Shaping an antibody Fv against the Ser-tRNA(Ala) deacylase AlaX

The surface that the binder covered on AlaX, a Ser-tRNA(Ala) deacylase from Actinomycetes, centred on a glycine-rich turn between two strands. Beside it lay a proline-rich loop and another strand, with arginines at the edge of the patch. All structures and changes in binding described here were computed, and none was measured.

Target sequence, possibly a single domain: MTTADFDRHGRTHRLELTDQSVREWDATVLDAGAEDGIVLDRSAFYPGGGGQPPDEGVLLWGGVRTRIVGVRKGDDLALLPHEDDPIPPSAHPCAARWKTYAAPR

Starting Fv: VH: QVQLVQSGAEVRKPGASTKVSCKASGYSFDESNFHWVRQAPGQGLEWMGIIPIQINYTTYAQKLQGRVTMTRDTSTSTVYMELSSLRSEDTAVYYCARSDIGSLSAFTAFAYWGQGTLVTVSS VL: QSVLTQPSSVSGTPGQRVTISCSGSSSNTGIIFINWYQQLPGTAPKLLIYGNNNRFSGVPDRFSGSKSGTSASLAISGLQSEDEADYYCAALDISLNEYVFGGGTKLTVL

Computed backbone of the complex, before any changes:
């Protein structure tokens, strides 16, 4: 696959840039840490724009939930985990789901 | 194939504790999450908690928080569930169950179950 | 409280197609994958369907699952007397961070 540079950020293929209807997707964890965040090979989580981001969604991995509360743009697109939730290990498969604004808890 | 063998039936008095074991064999213990599920006589299934093997992050049903402890012994491929401050409504069959961590569509499903352990709490 | 709701009983005759419903609250978006279990009297539950619509190994193809929004359904075609059992839907509720079971449905084969 030859990537068009506009639909990648660092190691992540950004699904939302070519299909804005993506709300659930499969991915692989490329790197993860509580401080550094979680980098996926493919993601549809918005990095935020024009305001503070709400809760952004969840990763399901091995039957365990990690809430994603934001996205940070740096060299990679880093998903910011909720501080109380566990961090998936590198190379772990996950199912990701985007949570809309104002979704109840 | 994969087998989960649980410890035998128990009779306990109110206020005591019970600890049920679940020994896994046949496939990789390390690539598993274990769950405990109980069923009171004539009632439905009630999830009690999950103990992942690869991470140190055990989660309990909020209803049981503070009374339940789940542990594992990887050297014997065994998981344990301990329930304290027993009441008569804790009388149930207690099941261990296993889910795999490597299959995205199946990692929330309990594909393998132990035979069940009857715990009777009587005064 | 928002749990998975199932009818308490369903009945059918041999050869018939029956369905068992499993509904979450319409406001609960935390239910993603519905799994189905069969429990014969005196035995442990047995996985039938996982991830909404996948049959577990060894399960006959007359069992099928589906999900639309917060509602799920187990269908049993070509009903047989040995299908008489209790059936449970279940899911991880990511909002509660808990696994939840429906109340169960007793299937009677007449």
């Amino acid at each position: 696959m030859t990537t068009a540079d506009f639909d990648r950020h660092g190691r992540t293929h950004r699904l939302e840039l070519t299909d804005q209807s993506v709300r659930e997707w499969d991915a692989t964890v490329l790197d993860a840490g509580a401080e550094d965040g979680i980098v996926l090979d493919r993601s549809a989580f918005y990095p935020g724009g024009g305001g503070q981001p709400p809760d952004e969604g969840v990763l399901l991995w091995g039957g365990v939930r990690t809430r994603i509360v934001g996205v940070r743009k740096g060299d990679d697109l880093a998903l910011l985990p909720h501080e109380d939730d566990p961090i998936p290990p590198s190379a772990h498969p996950c199912a990701a789901r985007w949570k809309t604004y104002a979704a109840p808890r | 194939q994969v087998q989960l063998v649980q410890s035998g039936a128990e009779v306990r008095k109110p206020g005591a504790s019970t600890k049920v074991s679940c020994k896994a064999s046949g496939y990789s213990f390390d690539e598993s999450n274990f769950h405990w599920v109980r069923q009171a006589p004539g009632q439905g299934l009630e999830w009690m908690g999950i103990i992942p093997i690869q991470i140190n992050y055990t989660t309990y049903a909020q209803k049981l928080q503070g009374r339940v402890t789940m542990t594992r012994d990887t050297s014997t491929s065994t998981v344990y569930m301990e329930l304290s401050s027993l009441r008569s409504e804790d009388t149930a069959v207690y099941y261990c169950a296993r889910s795999d961590i490597g299959s995205l569509s199946a990692f929330t499903a309990f594909a393998y179950w132990g035979q069940g352990t009857l715990v009777t709490v009587s005064s | 409280q928002s749990v998975l709701t199932q009818p308490s009983s369903v009945s059918g005759t041999p050869g018939q197609r029956v369905t068992i419903s499993c509904s979450g609250s319409s406001s609960n978006t935390g239910i993603i994958f519905i799994n189905w279990y069969q429990q014969l009297p005196g035995t442990a539950p047995k996985l039938l369907i996982y991830g909404n619509n996948n049959r577990f190994s060894g399960v006959p193809d007359r069992f099928s699952g589906s999900k639309s929004g917060t509602s799920a359904s187990l269908a049993i075609s070509g009903l047989q007397s040995e299908d008489e059992a209790d059936y449970y839907c279940a899911a991880l509720d990511i909002s509660l961070n808990e696994y939840v079971f429906g109340g169960g449905t007793k299937l009677t084969v007449l």

Numbering is sequential along each chain. Binder residues are marked VH or VL, and unmarked residues belong to the target. At the start, VH N33 hydrogen-bonded to the backbone of G62 in the turn, VH I55 lay against W61, V64 and P86, and VL I94 covered V58, L60 and R65. Each step added mutations to the current lead, the best design so far, and was judged against it.

In the first step, the interaction between the target and the VH Y57F/VL N97E variant was predicted to suffer badly. VH Y57 had rested on P86 and VL N97 on R65, but the variant could not be placed reliably. Either the missing hydroxyl or the added charge could have been responsible.

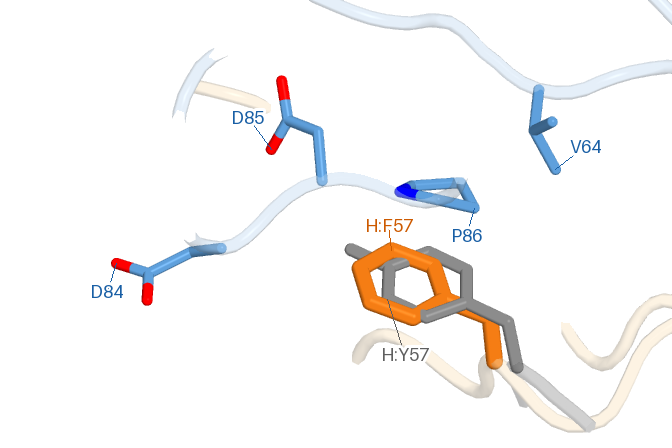
VH Y57F near V64, D84, D85 and P86, with the old side chain gray, the new one orange and target residues blue. The close-ups each come from a single predicted structure, whose polar contacts are dashed; a bond that most other predictions lack is treated as absent in the text.

With VH I55T/I101V, predicted binding went down. VH T55 kept W61 but no longer reached V64 or P86, VH V101 only grazed G62, and VH F107 lost W61 and G62. Both replacements were smaller, so a thinner cover over the turn was a plausible cause.

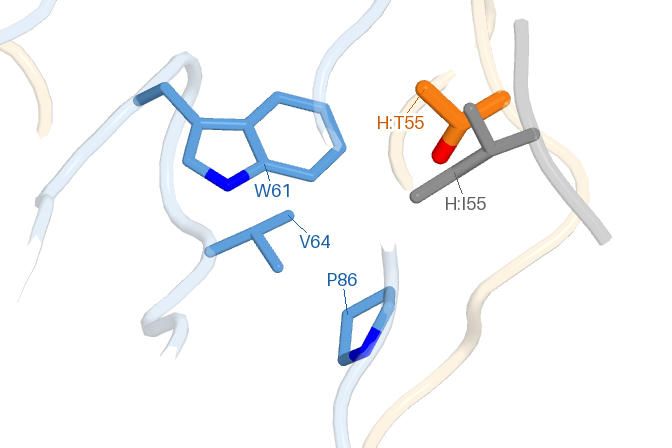
VH I55T beside W61, V64 and P86.

Introducing VH Y57K/VL T29V sharply lowered the predicted affinity. The lead had an aromatic ring on P86 and a hydrogen bond from the VL T29 backbone to R97, whereas the variant found no dependable binding position. A flexible, charged lysine may have been a poor substitute for a ring lying against proline.

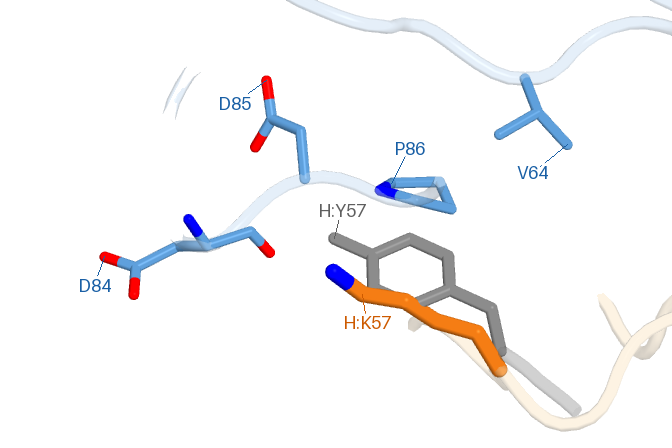
VH Y57K overlaid on the earlier pose, near V64, D84, D85 and P86.

VH G102S/A106P was predicted to be favorable for binding and became the current lead. In CDR-H3, VH A106 had made no lasting contact, but proline packed against P93, C94 and A95. VH S102 only brushed P93, as glycine had. VH S105 gained a backbone hydrogen bond to G62 and VH I101 moved from G62 to P93, while VH L104 left D26 and C94. The pair may have stiffened the loop in a shape that suited the strand.

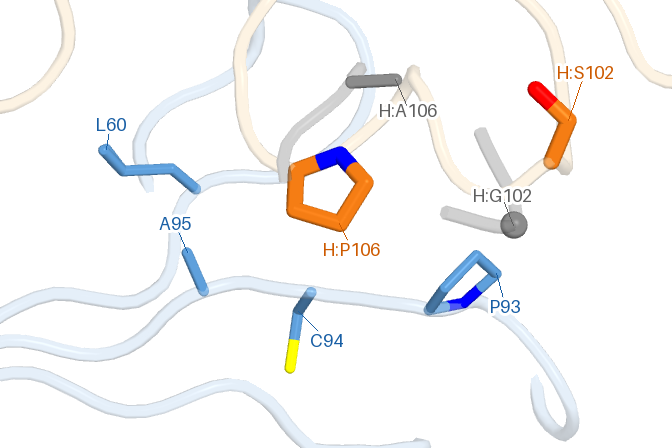
VH A106P and G102S near L60, P93, C94 and A95, with the parent binder overlaid on the variant's pose.

Once VH I101M/VL T29V was made, the modelled interaction was undermined. Methionine touched G62 and H92, where isoleucine had touched H92 and P93. VL V29 lost the backbone bond to R97, and although VL I31 took over that bond, VL I32 also left R97. With both regions rearranged, neither mutation could be singled out.

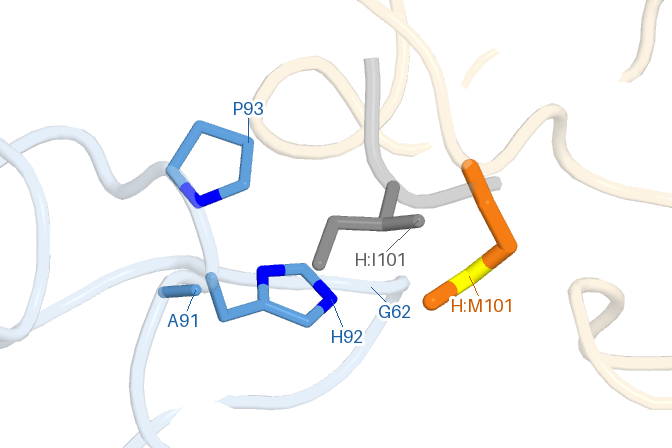
VH I101M among G62, A91, H92 and P93.

The interaction between the target and the VH Q54F/S105H variant was computed to be much weaker. VH Q54 had packed on P89 and VH S105 had hydrogen-bonded to the G62 backbone, but neither replacement held a contact. The binder shifted, and VH I101 left H92 and P93. Histidine was perhaps too bulky to sit so close to the turn.

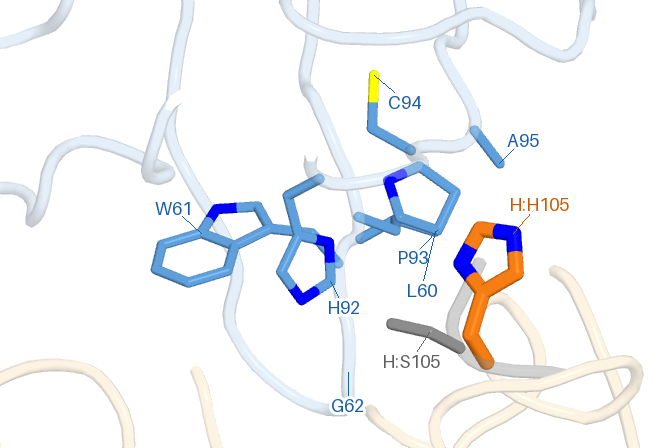
VH S105H with target residues L60 to G62 and H92 to A95.

With VH T108I/VL L92E, predicted binding fell steeply. Both original residues had touched G63, and VH T108 had hydrogen-bonded to its backbone. The variant's position on the target was uncertain. Extra bulk and a carboxylate may have fitted poorly against a turn that offered mostly backbone.

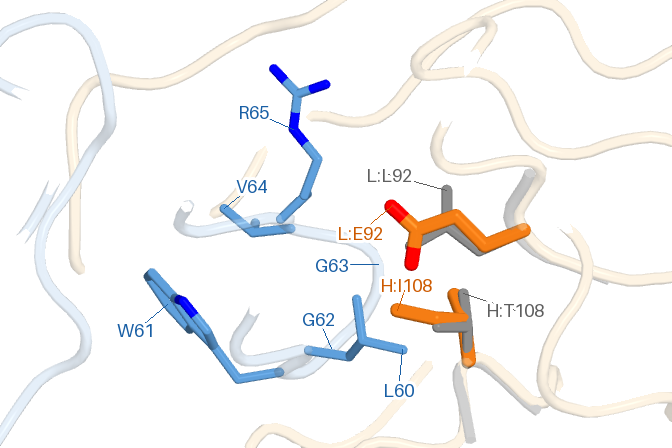
VL L92E and VH T108I overlaid on the earlier pose, beside L60 to R65.

Introducing VH Q54E/T108G raised the predicted affinity, and both mutations were carried forward. VH E54 stayed on P89, while VH G108 gave up the hydrogen bond and scarcely met G63. VL L92 moved from G63 to V64 and VL I32 gained L60, though VH I101 lost H92 and P93. The threonine's bond was evidently dispensable, and removing the side chain may have let VL settle onto hydrophobic residues.

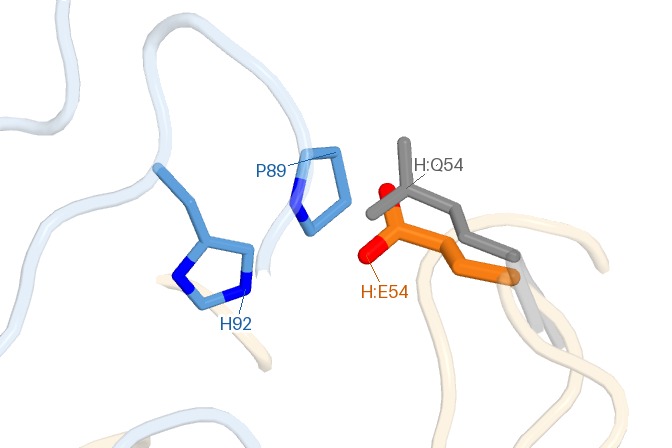
VH Q54E near P89 and H92.

VH Y57R/VL L92I was predicted to be strongly unfavorable. Arginine still touched P86, and VL I92 exchanged V64 for L60 and G63. Elsewhere, VH I55 lost W61 and VL I32 lost L60. Every replacement of VH Y57 had now accompanied a large loss, suggesting a preference for tyrosine, although none was tested alone.

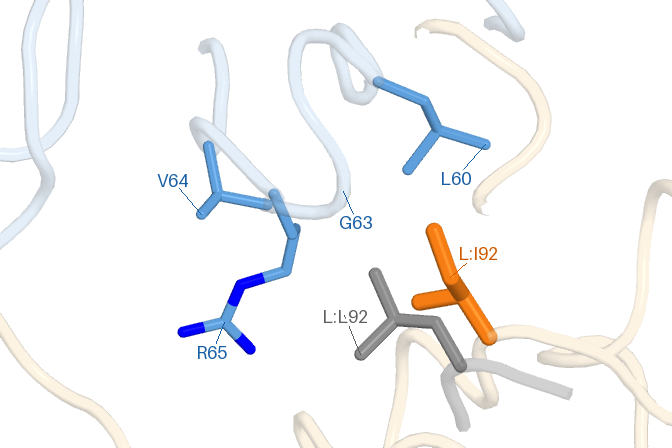
VL L92I among L60, G63, V64 and R65.

Once VL F33I/N97S was made, the predicted interaction was severely weakened. VL F33 had spanned L60 and A95, but isoleucine reached only L60. Serine hardly reached R65, on which VL N97 had packed, and the bond from VL T29 to R97 disappeared. The smaller side chains probably left gaps over these strands.

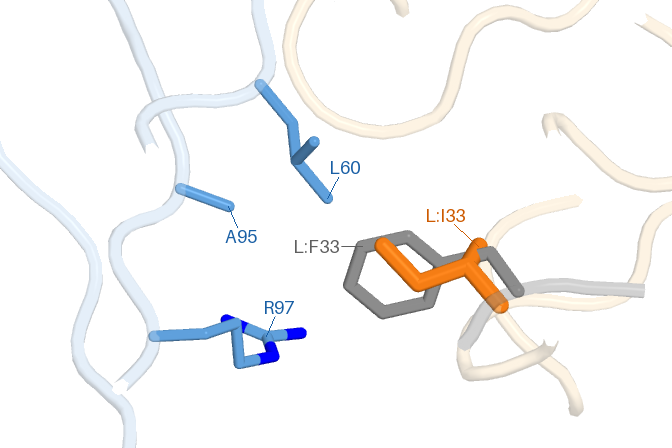
VL F33I near L60, A95 and R97.

The interaction between the target and the VH P52L/S99G variant was predicted to benefit, making it the current lead. VH P52 had held no stable contact, whereas leucine packed on W61 and V64. VH I50 also gained V64, while VH I55 released W61 and P86. VH position 99 stayed clear of the target, so the new hydrophobic packing was the more visible explanation, though glycine may have helped indirectly.

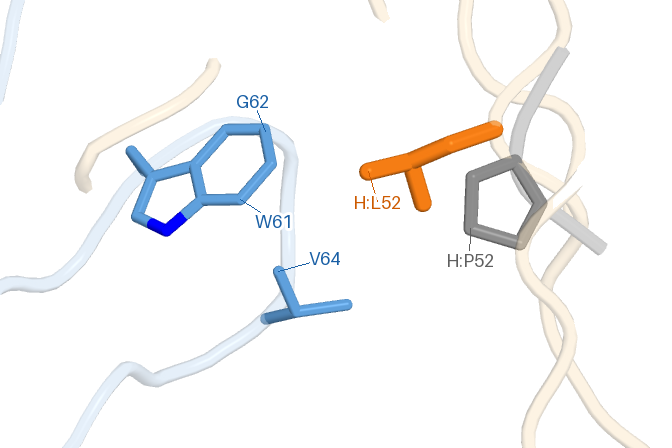
VH P52L beside W61, G62 and V64.

With VL G30D/I32V, predicted binding stayed about level, and the lead was kept. VL position 30 made no lasting contact as either residue. Valine preserved the packing on L60 and R97, so a slightly smaller branched side chain appeared sufficient there.

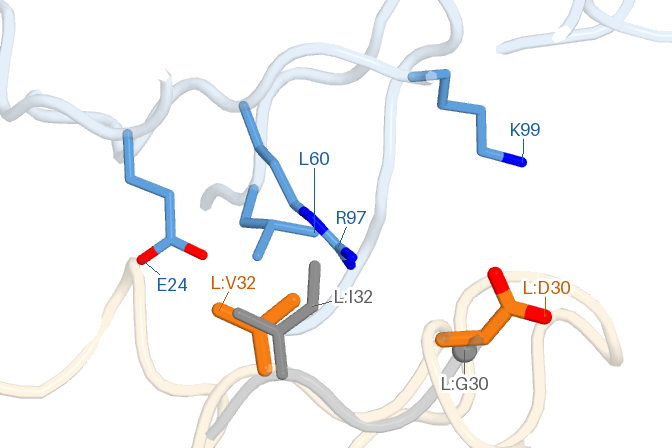
VL I32V and G30D near E24, L60, R97 and K99.

Introducing VH L52E/VL N97Y greatly lowered the predicted affinity. Glutamate touched W61 and G62 but lost leucine's contact with V64. Tyrosine packed on V64 and R65 and hydrogen-bonded to the R65 backbone, while VL I94 lost its packing on R65. The cost of placing a charge against a hydrophobic patch may have outweighed the new contacts.

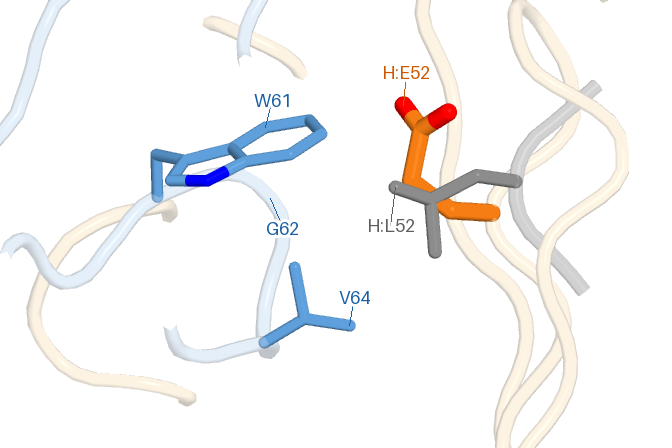
VH L52E beside W61, G62 and V64.

VL L92I/N97Q was predicted to be roughly neutral and was not adopted. VL I92 again traded V64 for L60 and G63, while glutamine kept R65, bonded to its backbone and reached V64. The tolerance of VL L92I here pointed toward VH Y57R as the cause of their earlier joint loss.

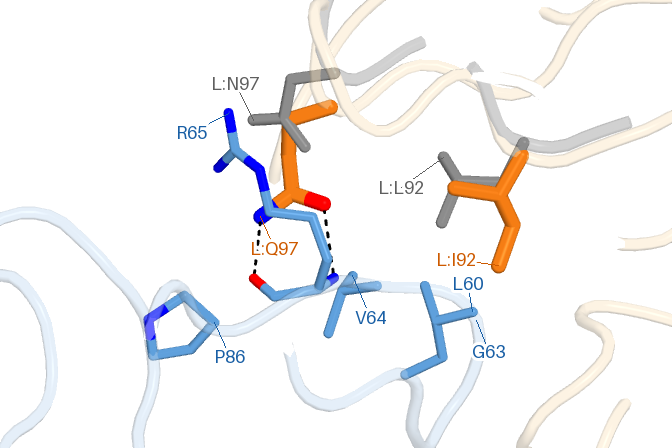
VL L92I and N97Q near L60, G63, V64, R65 and P86.

Once VH L104E/VL G30D was made, the modelled interaction was preserved much as in the lead, which remained in place. Neither position engaged the target steadily before or after. The added charges were probably tolerated because they could stay in solvent.

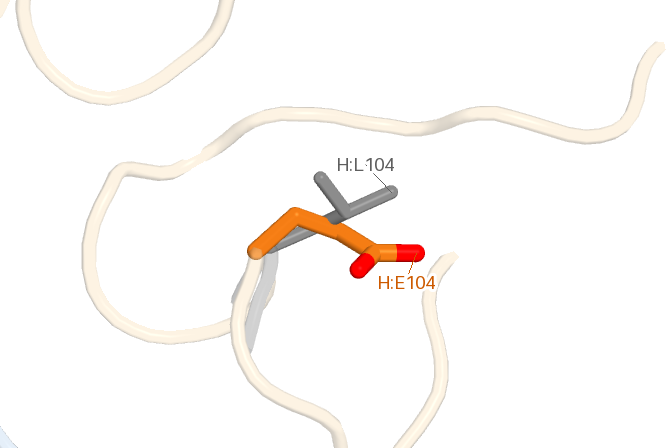
VH L104E, with no target residue close enough to be drawn.

The interaction between the target and the VH I50T/VL N97Y variant was predicted to be largely unaffected, so the lead stood. VH I50 had packed on G63 and V64, whereas threonine only skimmed G62 and V64. Tyrosine covered V64 and R65, and VH S105 swapped its backbone bond to G63 for a bond to H92. Since VL Y97 was acceptable here, VH L52E became the likelier cause of the earlier drop.

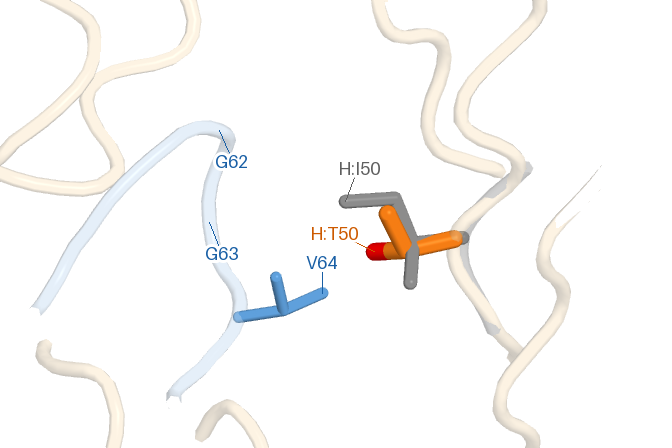
VH I50T beside G62, G63 and V64.

With VH E54V/VL L92I, predicted binding changed little, and neither mutation was retained. Valine lost the glutamate's contact with P89, and VL I92 once more moved from V64 to L60 and G63. The P89 contact therefore seemed to contribute little.

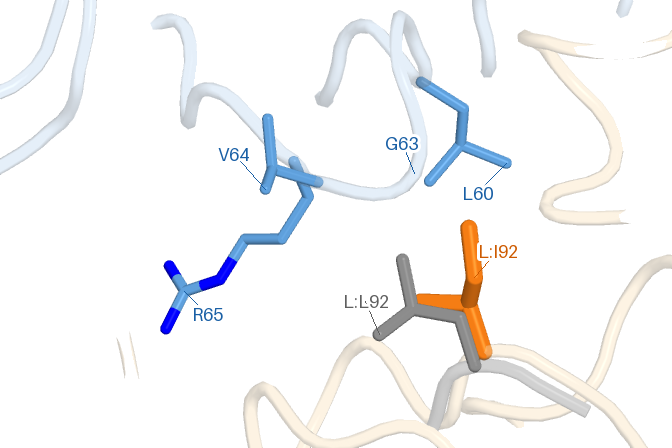
VL L92I with L60, G63, V64 and R65.

Introducing VH L52H/VL I94V kept the predicted affinity near that of the lead, without displacing it. Histidine touched W61 and G62 in place of W61 and V64. Valine retained the packing and backbone bond to R65 and added V58 and L60. Histidine made the same contacts as glutamate had, which suggested that the earlier problem was charge more than the loss of V64.

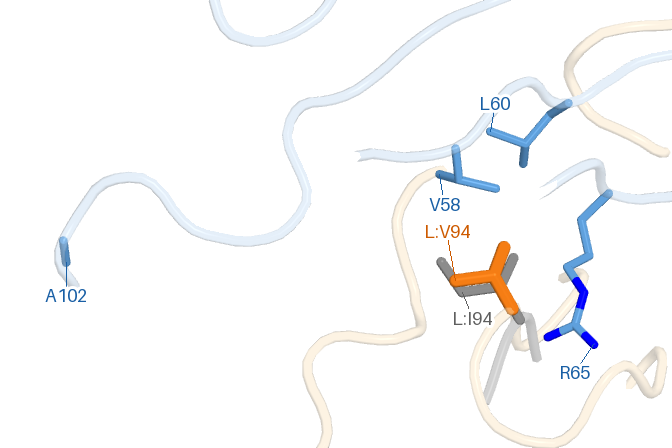
VL I94V near V58, L60, R65 and A102.

The best design overall carried VH P52L/Q54E/S99G/G102S/A106P/T108G with VL unchanged. It was predicted to bind far better than the starting Fv, and its interface was modelled with confidence.

Final Fv: VH: QVQLVQSGAEVRKPGASTKVSCKASGYSFDESNFHWVRQAPGQGLEWMGIILIEINYTTYAQKLQGRVTMTRDTSTSTVYMELSSLRSEDTAVYYCARGDISSLSPFGAFAYWGQGTLVTVSS VL: QSVLTQPSSVSGTPGQRVTISCSGSSSNTGIIFINWYQQLPGTAPKLLIYGNNNRFSGVPDRFSGSKSGTSASLAISGLQSEDEADYYCAALDISLNEYVFGGGTKLTVL

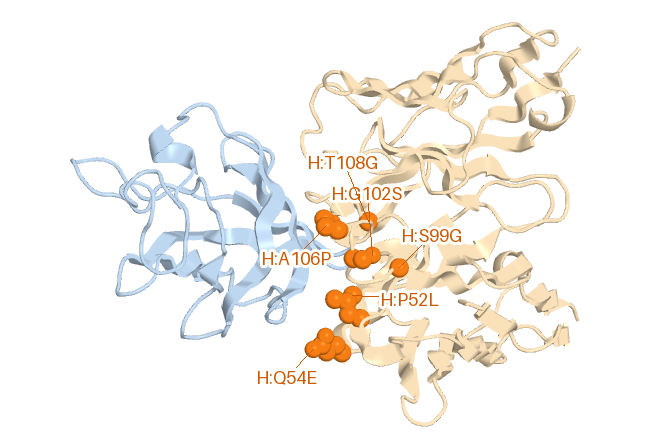
The whole final complex, with the target pale blue, the binder pale orange and side chains that differ from the start as orange spheres.

Taken together, the predictions favored a close, mostly nonpolar cover around the target's turn. They favored an uncharged residue at VH 52 against W61, with leucine also reaching V64, and tyrosine at VH 57 over V64 and P86. Proline at VH 106 suited C94 and A95, phenylalanine at VL 33 bridged L60 and A95, and branched hydrophobic residues served at VL 32, 92 and 94. The turn itself was held through its backbone by VH N33 and S105, with small side chains favored at VH 105 and 108. The flanking R65 and R97 were bound by the backbones of VL I94 and T29.

The changes to avoid, each inferred from paired mutations, were negative charge at VH 52 or VL 92, added bulk against the turn, and replacement of VH Y57, VH I101, VL T29 or VL F33. The predictions left more freedom at VH 54, VH 104 and VL 30, and allowed glutamine or tyrosine in place of VL N97.